Substitutions in a minibinder against a Chloroflexota virulence factor domain

A tryptophan sat on one of the target's strands, with a pair of tyrosines on a helix nearby. The target was a virulence factor domain-containing protein from unclassified Chloroflexota, possibly a single domain of it, and the binder was an 86-residue helical miniprotein. All structures and binding changes here were computed predictions, and none was measured.

Target: MATLSIIWWRDIPAQVVAKDGRRSSKVVLHPRFQVAIDKAANRAGRREYNAYIAEWRKTQRPCGDDLETEVRTEAERLETEYTKHHLAELIQSGGVAGGPALPPATTSEISAT

Starting binder: NKEKEKKKKKRRKKIIKQAKKLKKLYDKVEKEGADDENIEELRRAYRRLSRLTADKKMDPLSEEELDEFLKAAMLAAMLLLIFMNQ

Predicted starting complex, target first:
């Protein structure tokens, strides 16, 4: 059975993969998505390296057996849905859909630990 | 405090070393093909990097070290997610 997977960092998509046994096809989304992931991770803080490690995830669904068409179609849908403005909102929330805008990381003395 | 600075530098060095190890293991999987042993070795290395970064008391990485860290983490995460059924 063929499956289609989307690879995400938090709620920002990065890649679409379809597999059927040993056959596979993948599409890496437009470079703006990786830029958005980098900026969202930076917005969450320079010392949040663990979040960058821990927050990669996959969603998966069955798909048809034309793997190249399946990944291209899903990638086009994602590229349309995640507009420049949508990505900007995700960057401000640190990659969390519907999350509050994060304060700038430079506010130093509020948290003592 | 010299002891706190020393611990921060040591942790930074461990993270950089572990990111380089992760990249080497990723390259090995890409070169030799995935099998249960090399995927599990990559997974263990990924988990160790996660544990090392969980403690926020560390020196910041340089720009070049950060690029290396992010790329190694991204490549390993994507490879592991592809081979895992979740």

The first variant was L61→E + F83→Y. Binder loop residue L61 had packed against target Y49 and hydrogen-bonded to it through the backbone, while F83 had no lasting contact. The variant ranked far lower, and no reliable complex emerged. A charge replacing leucine beside an aromatic ring was a plausible cause, though it was not tested alone.

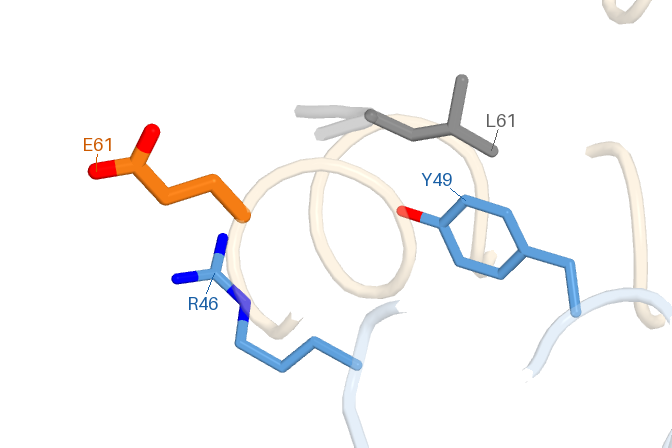
L61→E, overlaid on the earlier pose near target R46 and Y49, with the old side chain gray, the new one orange and target residues blue. The close-ups each come from a single predicted structure, whose polar contacts are dashed; the description keeps to bonds found in a majority of the models.

L61→F replaced the same leucine against target Y49, this time alone. It ranked lower, again without a dependable pose. Since phenylalanine is also hydrophobic, this pose may have needed leucine's size and shape.

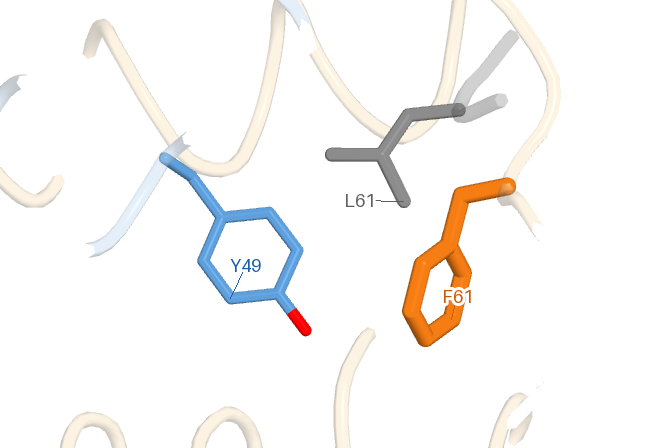
L61→F beside target Y49.

Next came Y46→T + M74→G + M78→Q. On the binder's second helix, Y46 had packed on target I53 and hydrogen-bonded to its backbone. On the third, M74 had touched target Q34 and W56, and M78 had touched I7, A14, Q15 and W56. The variant was expected to be a much stronger binder and became the running best.

The binder shifted. T46 made a backbone hydrogen bond to target Y49, G74 only grazed Y52, I53 and W56, and Q78 packed on I7 and W56 while hydrogen-bonding to Q15. Binder E30 and E63 gained salt bridges to target K26 and R47, binder L49 moved from I53 to Y49, and L61 let go of Y49. Less bulk may have let the helices settle differently, but no substitution could be credited individually.

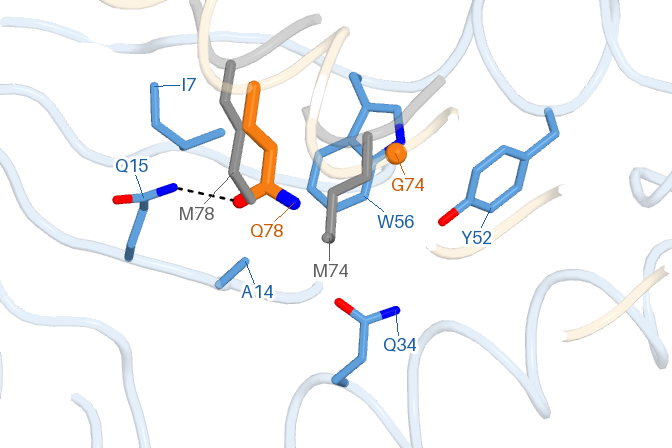
M78→Q and M74→G among target I7, A14, Q15, Q34, Y52 and W56.

In S50→G + Q78→R, the serine had made side-chain and backbone hydrogen bonds to target N50, and the glutamine had bonded to Q15. The calculation disfavored the pair. G50 kept only the backbone bond, and R78 packed on target I7 and W56 without bonding to Q15. Either loss could have mattered.

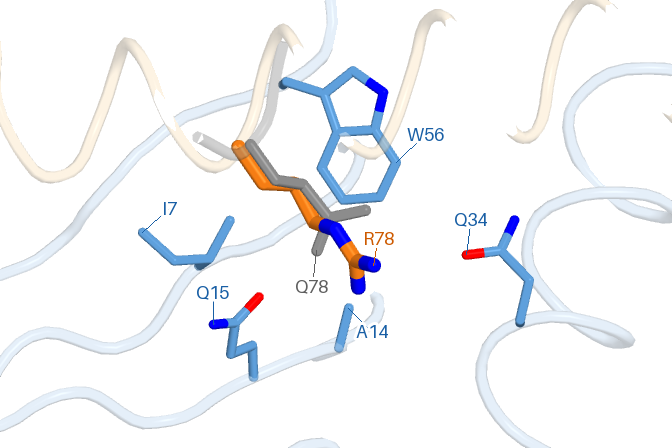
Q78→R near target I7, Q15 and W56.

Q78→M + L81→E changed that glutamine along with a leucine that had packed on target I7, W56 and R57 and made a backbone hydrogen bond to K58. The variant ranked far worse and had no credible pose. The starting design had docked with M78, so suspicion fell on E81, a carboxylate at a largely hydrophobic contact.

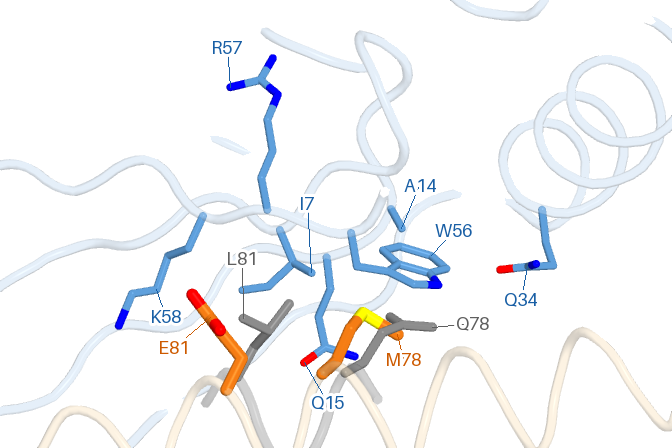
Q78→M and L81→E near target I7, Q15, W56, R57 and K58.

M58→Q + Q78→P + N85→P altered Q78, against target I7, Q15 and W56, and two binder loop residues: M58 had no stable contact, and N85 just brushed target K58. The variant was expected to reduce affinity sharply. No trustworthy pose was found, perhaps because proline, lacking a backbone NH, disrupted the third helix.

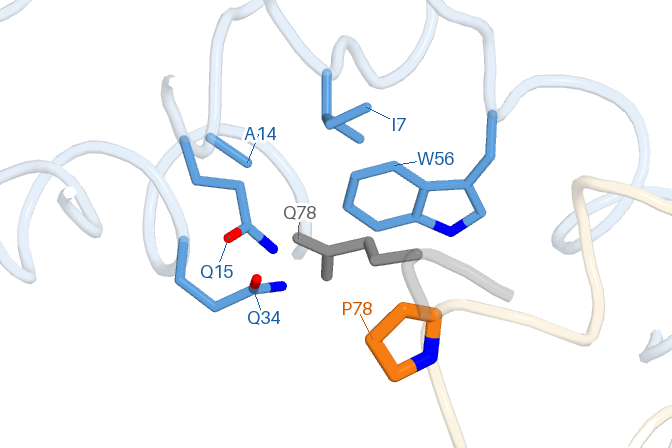
Q78→P, overlaid on the earlier pose near target I7, Q15 and W56.

E63→F + L81→I + N85→A replaced the salt-bridge partner of target R47, the leucine on I7 and W56, and the asparagine near K58. It ranked much lower. F63 packed on target I110 instead, I81 held W56, R57 and K58 but missed I7, and A85 made no persistent contact. Binder D67 and L70 also lost R47, suggesting that weaker engagement of this arginine was part of the cost.

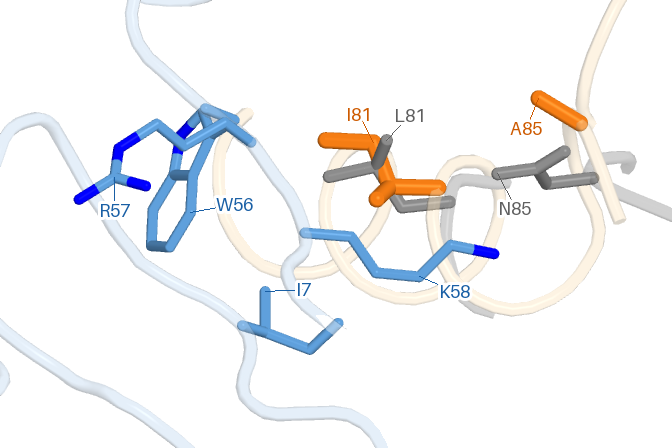
L81→I and N85→A near target I7, W56, R57 and K58.

Before A73→M + I82→V + F83→L, A73 had packed on target Y49 and I53, I82 on I7 and V17, and F83 on K19. The variant was strongly disfavored by the calculation. V82 kept isoleucine's contacts, including a backbone bond to K19, but L83 hardly reached K19 and M73 kept only I53. Binder T46 and S50 lost their backbone bonds and E63 its salt bridge, possibly because methionine pushed the helices out of place.

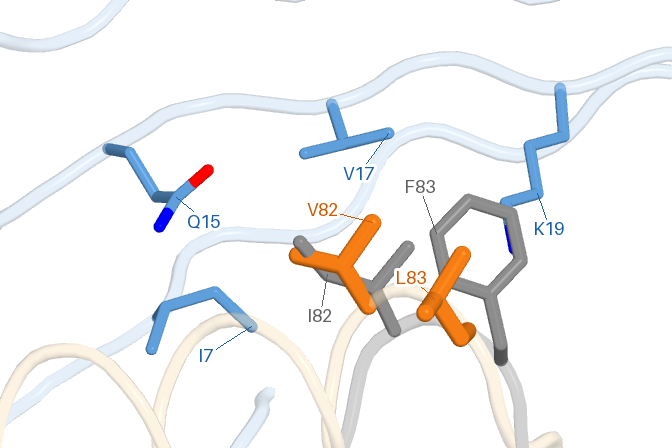
I82→V and F83→L near target I7, Q15, V17 and K19.

S50→M + D67→E + A77→L changed residues that had bonded to target N50, paired with R47 and rested on W56, respectively. This variant was expected to be a far weaker binder. The pose moved, with M50 on target I53, L77 on I53 and W56, and E67 unpaired. Binder T46 and L49 both lost Y49. The longer side chains probably fitted poorly in the previous arrangement.

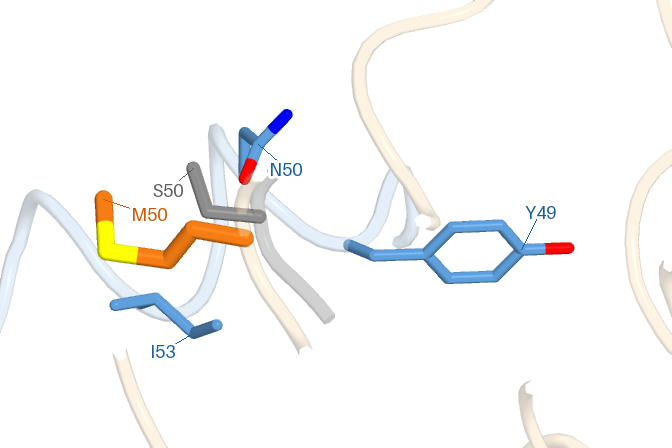
S50→M beside target Y49, N50 and I53.

M58→Q + Q78→P + F83→D changed the non-contacting methionine, the glutamine bonded to target Q15 and the phenylalanine on K19. It ranked far lower and gave no convincing complex. Proline within the helix was again the likely problem, although both proline variants also carried Q58.

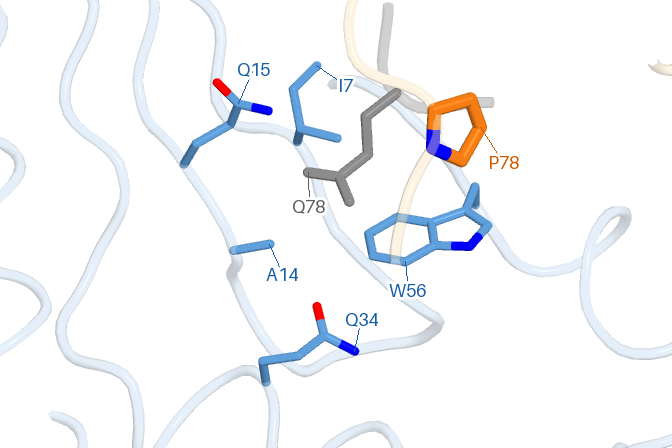
Q78→P, superimposed on the earlier pose beside target I7, A14, Q15, Q34 and W56.

In L66→Y + G74→W + N85→W, L66 had packed on target R47, G74 had skimmed Y52, I53 and W56, and N85 had grazed K58. The calculation heavily disfavored the variant, which could not be docked reliably. The surface facing G74 may have left no room for tryptophan, though the other new rings could have contributed.

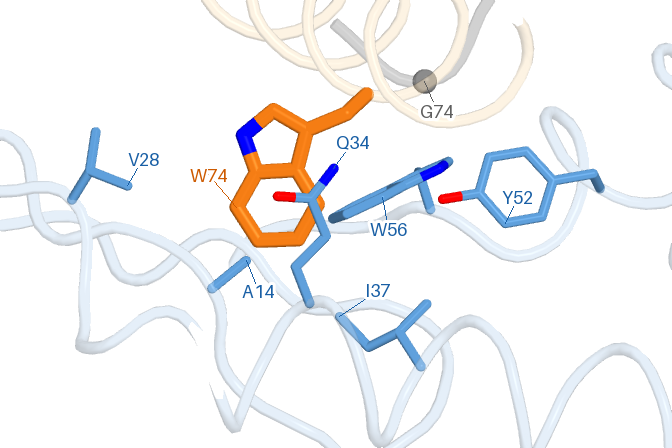
G74→W among target A14, V28, Q34, I37, Y52 and W56.

M58→H changed only the binder loop methionine, which had no regular contact with the target. It was expected to enhance affinity and became the running best. H58 made no regular contact either, and binder F83 lost its packing on target K19. The contacts did not explain the gain.

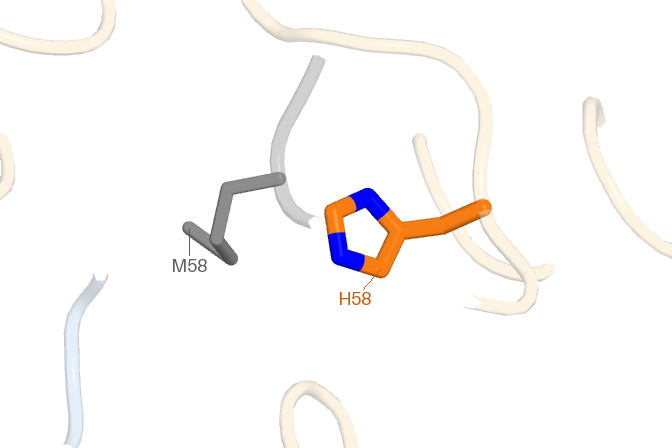
M58→H, with the previous binder overlaid on the variant's pose and no target residue close enough to draw.

S50→G + Q78→R was then repeated with H58 present, again replacing side chains bonded to target N50 and Q15. It ranked worse. G50 kept its backbone bond and R78 its packing, but both side-chain bonds were gone, as was the bond from binder T53 to N50. The lost polar contacts were a reasonable explanation.

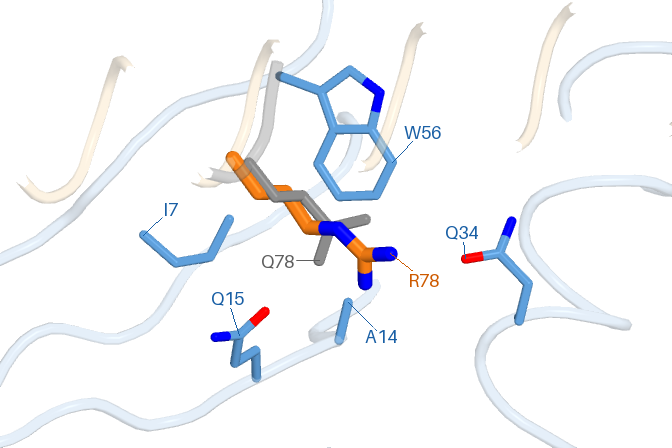
Q78→R facing target I7, A14, Q15, Q34 and W56.

L66→F + L70→R + L81→A replaced leucines that had packed on target R47 (L66), on R47 and Y52 (L70), and on I7, W56 and R57 (L81). The variant was expected to reduce affinity greatly. R70 kept Y52 and formed a salt bridge with target D38, but F66 lost contact and A81 kept only I7 and the K58 backbone bond. Binder T46, S50 and T53 also lost hydrogen bonds. New bonds to target Q34 and K58, and the salt bridge, apparently did not make up for these losses.

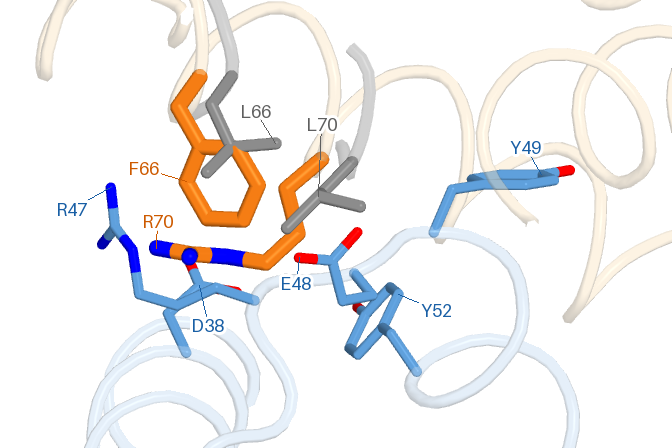
L70→R and L66→F near target D38, R47, E48, Y49 and Y52.

L49→I + F69→Y + Q86→N changed two binder residues that had packed on target Y49, plus the unengaged terminal glutamine. It ranked far worse. Yet I49 and Y69 both still packed on Y49, Y69 added a hydrogen bond to its backbone, and N86 bonded to target K19. Nothing in these contacts accounted for the drop.

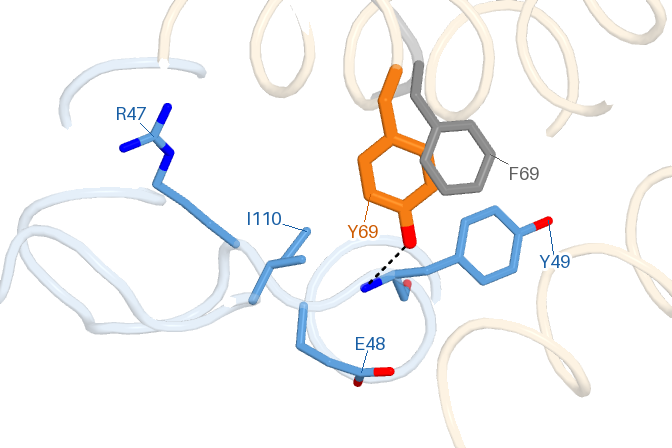
F69→Y near target R47, E48, Y49 and I110.

S50→G + F69→M replaced the serine bonded to target N50 and the phenylalanine on Y49. The calculation favored it, and it became the running best. G50 retained the backbone bond, and M69 packed on Y49, where its flexibility may have improved the fit. Neither substitution was isolated, but the result pointed toward Q78→R as the liability in the earlier S50→G pairs.

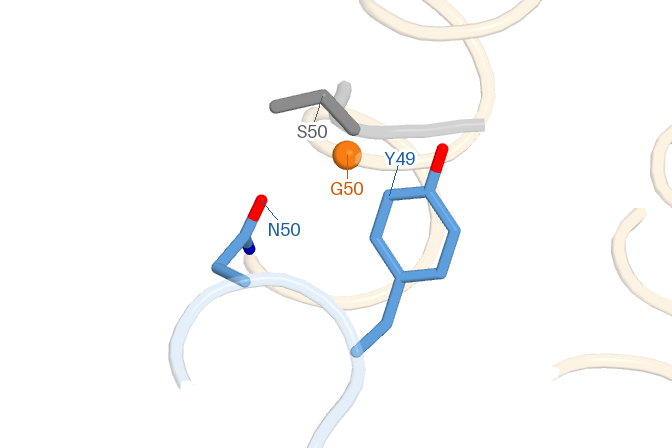
S50→G beside target Y49 and N50.

That variant was the best overall. It carried Y46→T + S50→G + M58→H + F69→M + M74→G + M78→Q, ranked far higher than the start and had a confidently predicted interface.

Final binder: NKEKEKKKKKRRKKIIKQAKKLKKLYDKVEKEGADDENIEELRRATRRLGRLTADKKHDPLSEEELDEMLKAAGLAAQLLLIFMNQ

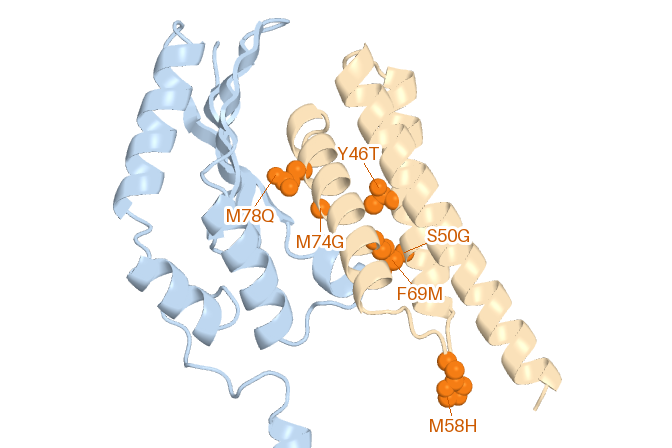
The final complex, with the target pale blue, the binder pale orange and side chains that differ from the start as orange spheres.

The predictions favored a binder whose third helix carried most of the interface, though grouped substitutions left most individual preferences inferred. At target W56, I7 and V17, they favored small A77, aliphatic L81 and I82, and Q78, which could both pack and bond to Q15. Backbone bonds from L81 and I82 reached target K58 and K19. Around target Y49 and I53, they favored nonpolar L49, M69 and A73, with T46, G50 and T53 supplying hydrogen bonds to Y49 and N50. Target R47 was met by acidic E63 and D67 alongside L66 and L70, the latter also covering Y52, and target K26 paired with E30. Histidine was preferred to methionine at binder position 58 for no visible reason.

The disfavored designs suggested avoiding bulk at binder positions 50, 73, 74 and 77, proline or arginine at 78, glutamate, alanine or isoleucine at 81, and loss of the acidic pairing with target R47. Additional hydrogen bonds or salt bridges did not by themselves ensure better predicted binding.